How can a binder cover a mostly helical surface where greasy leucines and a tryptophan lie beside charged and polar side chains? Burying the greasy groups is favorable, but stripping water from their neighbors has a cost. That is the problem a nanobody faces on this anti-anti-sigma regulatory factor from Sphaerisporangium.

Target sequence: MTSMVVSSRFVVIGLRGHLGPSTYSALKERLAWALALMLPPRIIVDVSELASARTEGVTVLRNGTDHARAAGGLLLVCGNAAVLGSAEEGGPLDVRSTMGEAIREIALHGGDQGSGQPSG

Starting nanobody: QVQLQESGGGLVQPGGSLRLSCAASGLTSSFYAMSWYRQAPGKERELVATTLSRGDFTQYADSVKGRFTISRDNAKNTVSLQMNSLKPEDTAVYYCNLRAFGGSDLYDYWGQGTQVTVSS

Predicted complex (target, then binder):
């Protein structure tokens, strides 16, 4: 698992190997950190090197996605989202095919709300 | 149920120091992010500092780097913010935030806020 902060614009979390019991704690910790790092949250989870994912791991990503949206931001999943078993665009996960598409989406949505005011 | 107990706010002269504390009770997870946010009159809420309960992930807003230090006491699930060289622009309500997964669910808790006033 890797992470990179891109100049206060967004955070990238790269997932590799298997998302399962041995990696849930690391994912949870990294998402909690990323959701707190900037307001509104602007997060990309890259699954292009992920080989498999179990249901709890996918649920963690979904709840992170919902939380980011509730805070006026975005959490986008990019890469081979079929490994997550729920690749629907517009569903509980916000999926884009490539990192480039995810970055473009963040640029269109993210920077206007730098004040930290919650939506809703 | 998680509860956050904030303390340490008050009135201080420019150049002075204060130490805020936020204690969490009722936690069922050993993984969480604790953060301090602030909201000045007429301004939007902004992140001040964030840290994880474990690991070396700590971040500060540029406006407070070198003056503020976030620290944690894991035995008491307490995060403190040492604020040195205080300036009038640090006047704000300071909020403690805790973000954690319980199982796969994400929980987001806010304190009631504590007033910090820096005036001559």

All structures and binding outcomes here are computational estimates, and none has been measured. Numbering is sequential along each chain, not an antibody scheme. Each round alters the current lead, initially the starting nanobody, whose binding loops are called CDRs.

## Round 1

Q: In CDR3, Asp105 hydrogen-bonds to the target's Asn63. What does p.Asp105Gly do?

A: The variant is predicted to bind much more weakly, with no reliable pose. Glycine removes the bonding side chain and may loosen the loop.

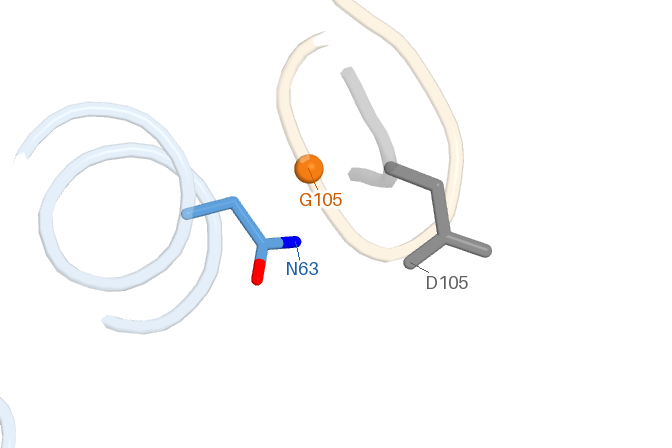
p.Asp105Gly overlaid on the lead's pose near Asn63, with the old side chain gray, the new residue orange and target residues blue. In every panel, a dashed line is a polar contact in that particular model; a bond that most other predictions lack is treated as absent in the text.

## Round 2

Q: What if the same partner of target Asn63 undergoes p.Asp105Ser?

A: The ranking is essentially unchanged, so the lead stays. Serine only grazes Asn63, suggesting that the hydrogen bond is dispensable and that glycine's problem may be flexibility.

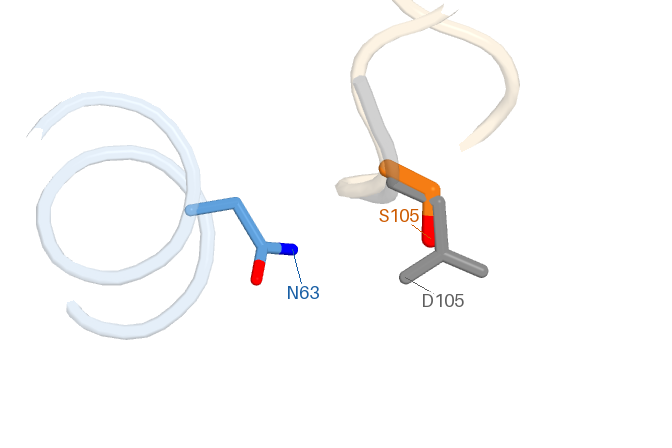
p.Asp105Ser beside target Asn63.

## Round 3

Q: In CDR2, Arg54 has no consistent target contact, while Phe57 rests against target Arg30 and Trp33. How does p.Arg54Ile/p.Phe57Leu fare?

A: It ranks lower and cannot be placed confidently. Losing a charge near target Glu29 may matter, but the two replacements cannot be separated.

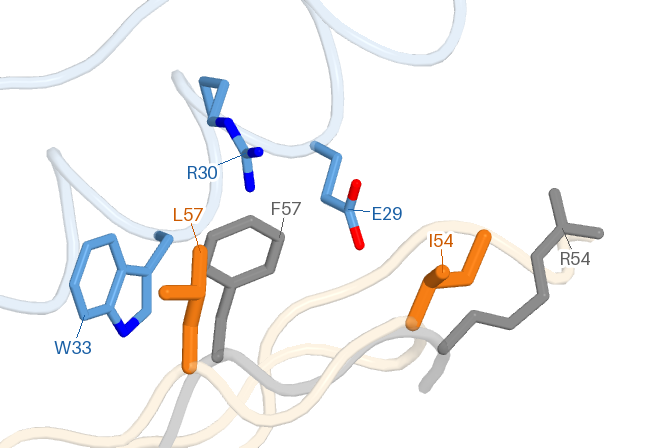
p.Arg54Ile/p.Phe57Leu with target Glu29, Arg30 and Trp33.

## Round 4

Q: CDR3's Asp108 lies against target His67 and hydrogen-bonds to it. What follows from p.Asp108Glu?

A: The prediction comes out about level, and the lead is kept. The longer acid only brushes His67. The binder's Arg99 loses its hydrogen bond to target Leu35, while its Arg54 gains a salt bridge to target Glu29, so the changes may cancel.

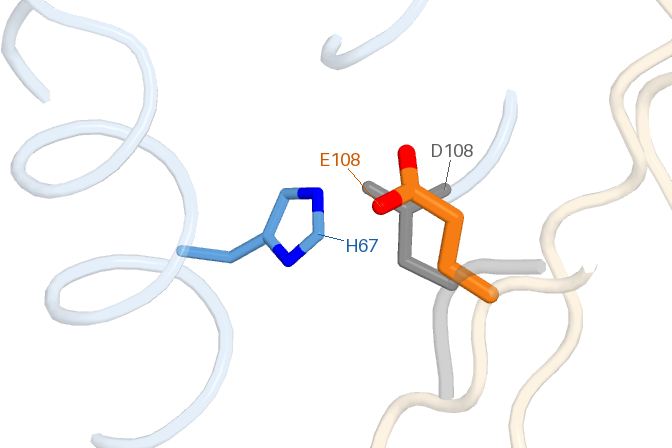
p.Asp108Glu beside target His67.

## Round 5

Q: Ser104 in CDR3 touches target Thr59, and its backbone hydrogen-bonds to target Asn63. What is the effect of p.Ser104Asp?

A: Weaker binding is predicted, and the pose is uncertain. A carboxylate may be costly to bury here, or be repelled by the target's nearby Glu56.

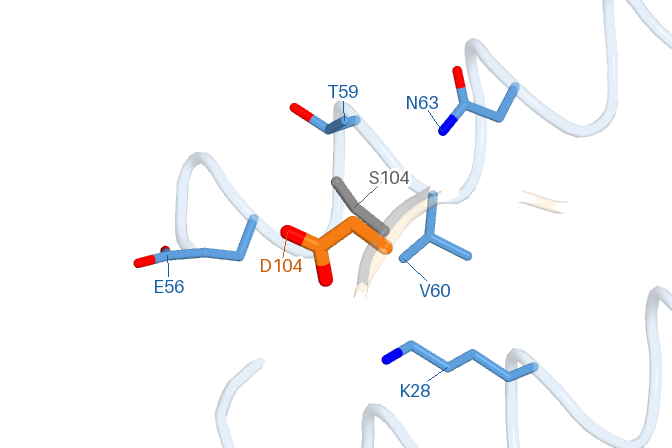
p.Ser104Asp among target Lys28, Glu56, Thr59, Val60 and Asn63.

## Round 6

Q: Thr50 in CDR2 skims target Ala36, and Asp105 bonds to target Asn63. Where does p.Thr50Leu/p.Asp105Tyr rank?

A: It ranks far lower, without a dependable pose. Both replacements add bulk, and either could crowd the interface.

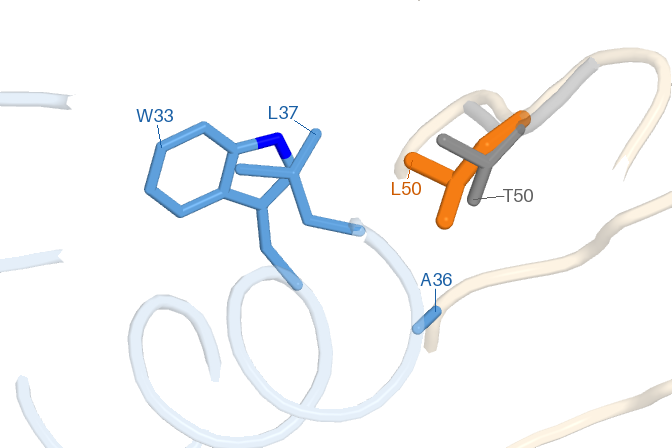
p.Thr50Leu overlaid on the lead's pose, with target Trp33, Ala36 and Leu37.

## Round 7

Q: CDR3's Phe101 nestles among target Lys28, Leu31 and Val60. What happens with p.Phe101Leu?

A: The variant comes out far behind in the prediction, with no settled pose. Leucine is still hydrophobic, so this hollow probably needs the ring's size and flat shape.

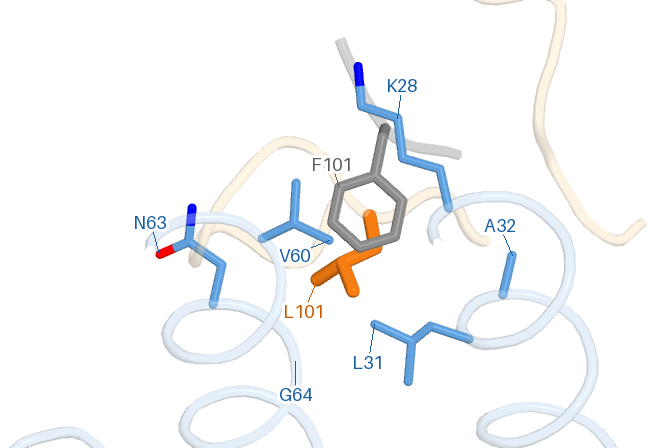
p.Phe101Leu overlaid on the lead's pose, with target Lys28, Leu31, Ala32 and Val60.

## Round 8

Q: Phe57 leans on target Arg30 and Trp33. How does p.Phe57Ser compare?

A: It ranks about the same and is not carried forward. Serine still meets Trp33, though no longer Arg30, so this ring seems to contribute little.

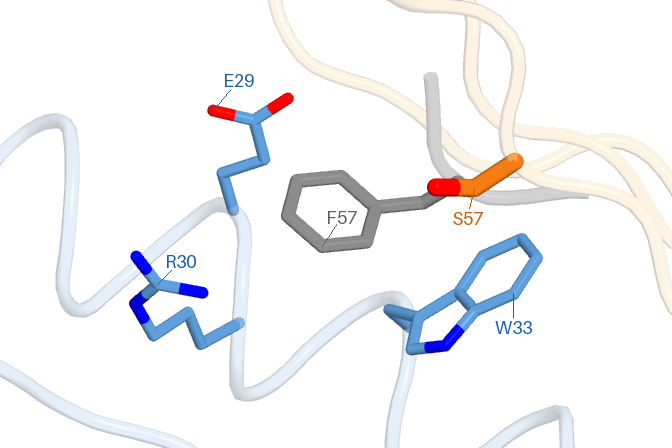
p.Phe57Ser with target Glu29, Arg30 and Trp33.

## Round 9

Q: CDR3's Arg99 lies along target Leu35 and Ala36 and hydrogen-bonds to the Leu35 backbone. What does p.Arg99Phe bring?

A: It is predicted to bind more weakly, and its placement is unreliable. A rigid ring may fit poorly where a flexible chain lay against the helix.

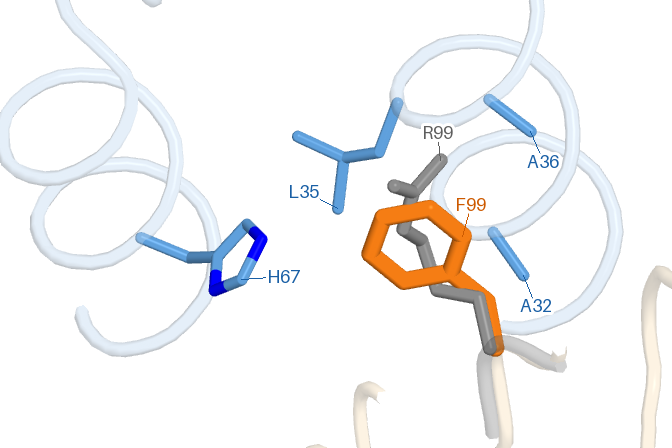
p.Arg99Phe with target Ala32, Leu35, Ala36 and His67.

## Round 10

Q: Ala33 in CDR1 sits against target Ala32. What comes of p.Ala33Leu?

A: The design ranks much lower, and no trustworthy pose emerges. Two alanines in contact imply a close approach, probably leaving no room for leucine.

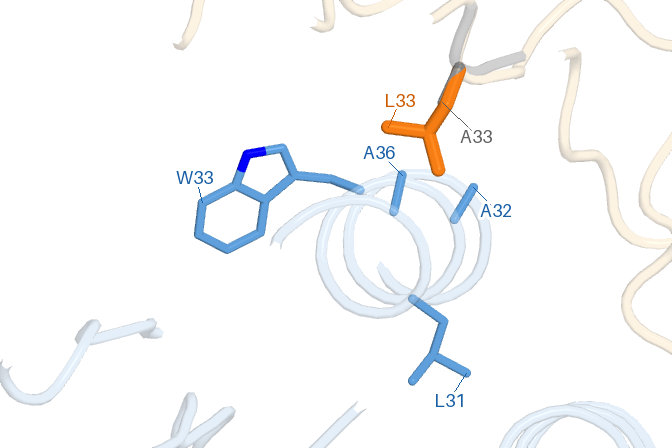
p.Ala33Leu overlaid on the lead's pose, with target Leu31, Ala32, Trp33 and Ala36.

## Round 11

Q: Phe57 contacts target Arg30 and Trp33, while Arg99 contacts target Leu35 and Ala36. How does p.Phe57Arg/p.Arg99Leu do?

A: It is predicted to bind more tightly and becomes the current lead. Arg57 keeps the Trp33 contact, despite nearing the like charge of Arg30. Leu99 fits against target Ala32, Leu35 and His67. Compact hydrophobic packing may outweigh the lost hydrogen bond, but neither replacement is tested alone.

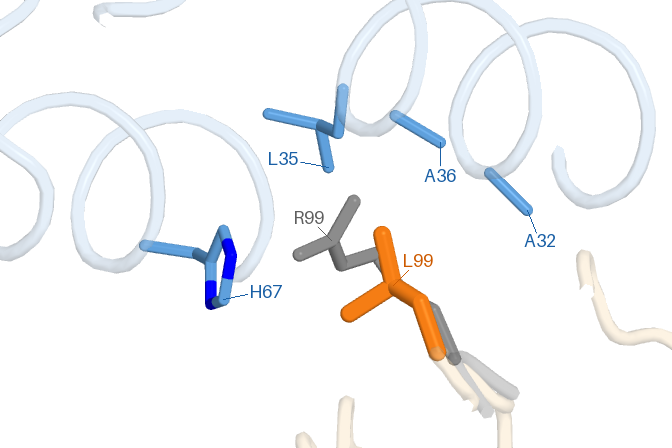
p.Arg99Leu with target Ala32, Leu35, Ala36 and His67.

## Round 12

Q: Phe101 occupies the hollow lined by target Lys28, Leu31 and Val60. What is predicted for p.Phe101Asp?

A: Binding is expected to be far weaker, with no credible pose. Aspartate could in principle pair with Lys28, but it probably leaves the hollow unfilled and puts a charge against greasy walls.

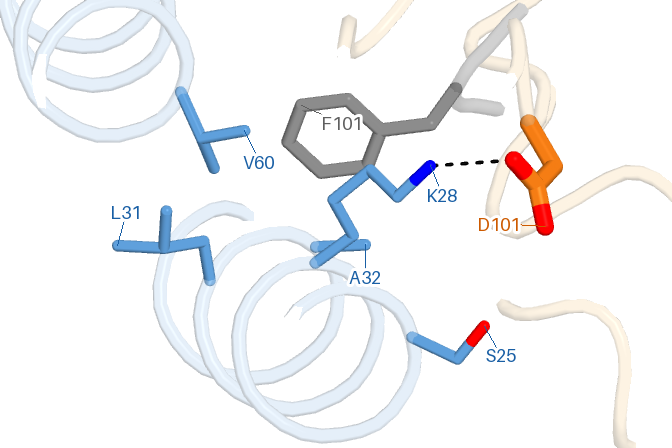
p.Phe101Asp with target Lys28, Leu31, Ala32 and Val60.

## Round 13

Q: In the current lead, CDR1's Phe31 touches target Ser25. What does p.Phe31Ile change?

A: The variant comes out ahead in the prediction and takes over as lead. Ile31 reaches target Lys28 and Glu29 as well as Ser25. Its branched shape may sit better against the carbon stems of those charged residues.

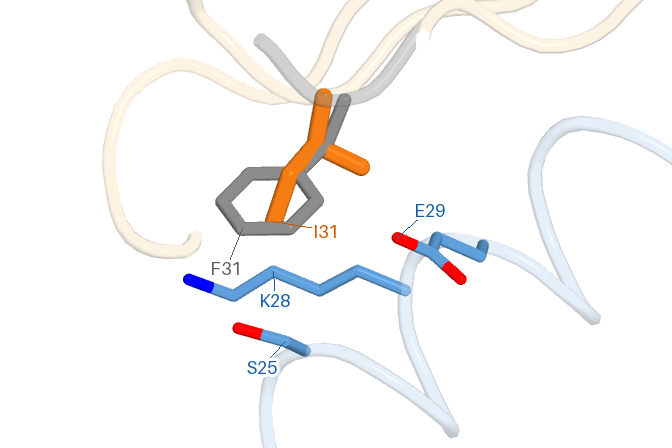
p.Phe31Ile with target Ser25, Lys28 and Glu29.

## Round 14

Q: CDR2's Thr50 and Leu52 both now rest on target Trp33. How does p.Thr50Met/p.Leu52Tyr rank?

A: It ranks lower. Both keep touching Trp33, while Met50 adds target Ala36 and Leu37 and Tyr52 adds target Glu29. The broader contact does not explain the decline, though either larger side chain might strain the fit.

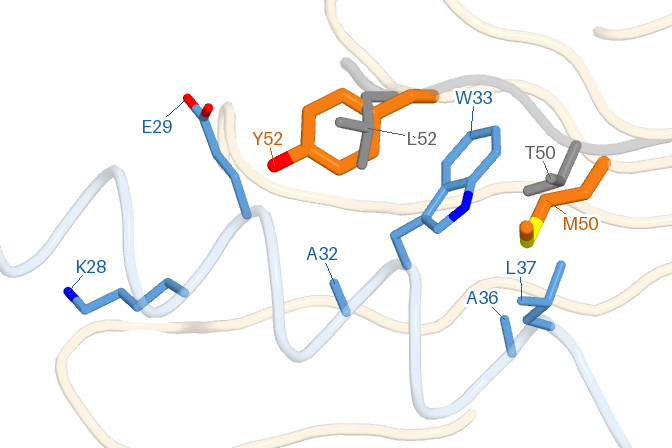
p.Thr50Met/p.Leu52Tyr with target Glu29, Trp33, Ala36 and Leu37.

## Round 15

Q: Leu52 lies against target Trp33. What results from p.Leu52Asp?

A: Tighter binding is predicted, making this the current lead. Asp52 hardly meets Trp33, but the binder's Thr50 now also reaches target Leu37. A shorter side chain may let the loop settle, although the contacts explain the gain only partly.

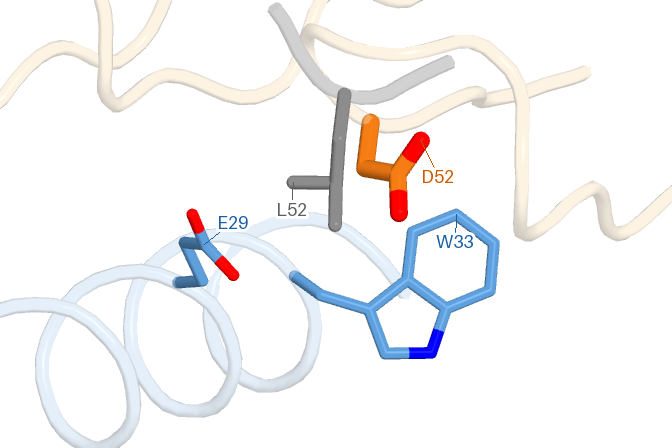
p.Leu52Asp with target Glu29 and Trp33.

## Round 16

Q: Ser35 in CDR1 makes glancing contact with target Ala36. How does p.Ser35Trp turn out?

A: It falls far behind in the prediction and has no reliable placement. Tryptophan is probably too large for the gap beneath the helix.

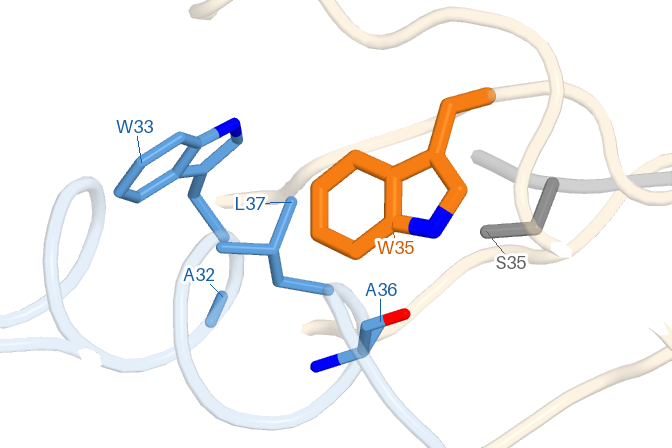
p.Ser35Trp with target Ala32, Trp33, Ala36 and Leu37.

## Round 17

Q: CDR1's Tyr32 lightly touches target Ala32, and Asp52 grazes target Trp33. What does p.Tyr32Thr/p.Asp52Tyr do?

A: The pair ranks much lower, and its pose is uncertain. Tyr52 may crowd the helix, or losing Tyr32 may unsettle CDR1. Both designs with Tyr52 fall behind, but each carries another replacement.

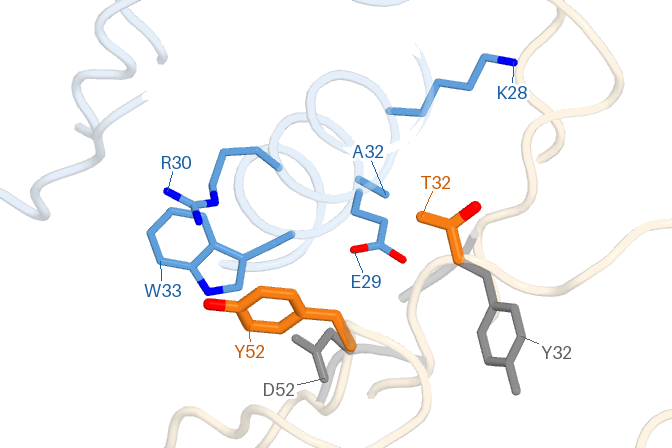
p.Tyr32Thr/p.Asp52Tyr with target Glu29, Ala32 and Trp33.

## What the predictions favor

The best design is the lead from round 15, carrying p.Phe31Ile/p.Leu52Asp/p.Phe57Arg/p.Arg99Leu. It ranks far higher than the start, and its interface is modelled with confidence.

Final nanobody: QVQLQESGGGLVQPGGSLRLSCAASGLTSSIYAMSWYRQAPGKERELVATTDSRGDRTQYADSVKGRFTISRDNAKNTVSLQMNSLKPEDTAVYYCNLLAFGGSDLYDYWGQGTQVTVSS

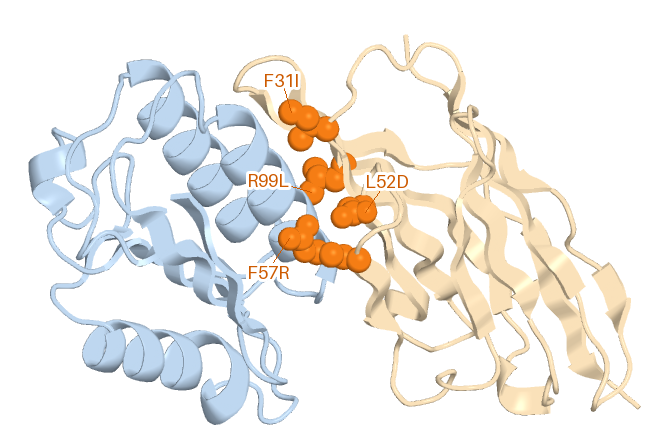
The final complex, with the target pale blue, the binder pale orange and side chains that differ from the start as orange spheres.

The predictions favor an aromatic anchor at binder position 101, filling the hollow formed by target Lys28, Leu31, Ala32 and Val60. Around it they favor compact hydrophobic side chains: isoleucine at 31 against the target's Ser25, Lys28 and Glu29, and probably leucine at 99 against its Leu35 and His67. The binder's Thr50 and Gln59 cover target Trp33 and Leu37, while framework residues Leu47 and Tyr37 meet target Leu37 and Leu39, respectively.

Polar contacts complete the modelled interface. The binder's Arg54 pairs with target Glu29, its Gly103 backbone bonds to target Lys28, and its Ser104 backbone and Asp105 bond to target Asn63. Short, polar aspartate suits position 52. There is some latitude at 57 and 105, which accept serine, and at 108, which accepts either acid.

The predictions argue against bulk at binder positions 33 and 35, leucine or aspartate at 101, phenylalanine at 99, aspartate at 104 and glycine at 105. Larger side chains at 50 and 52 also look unfavorable, though that evidence comes only from paired replacements.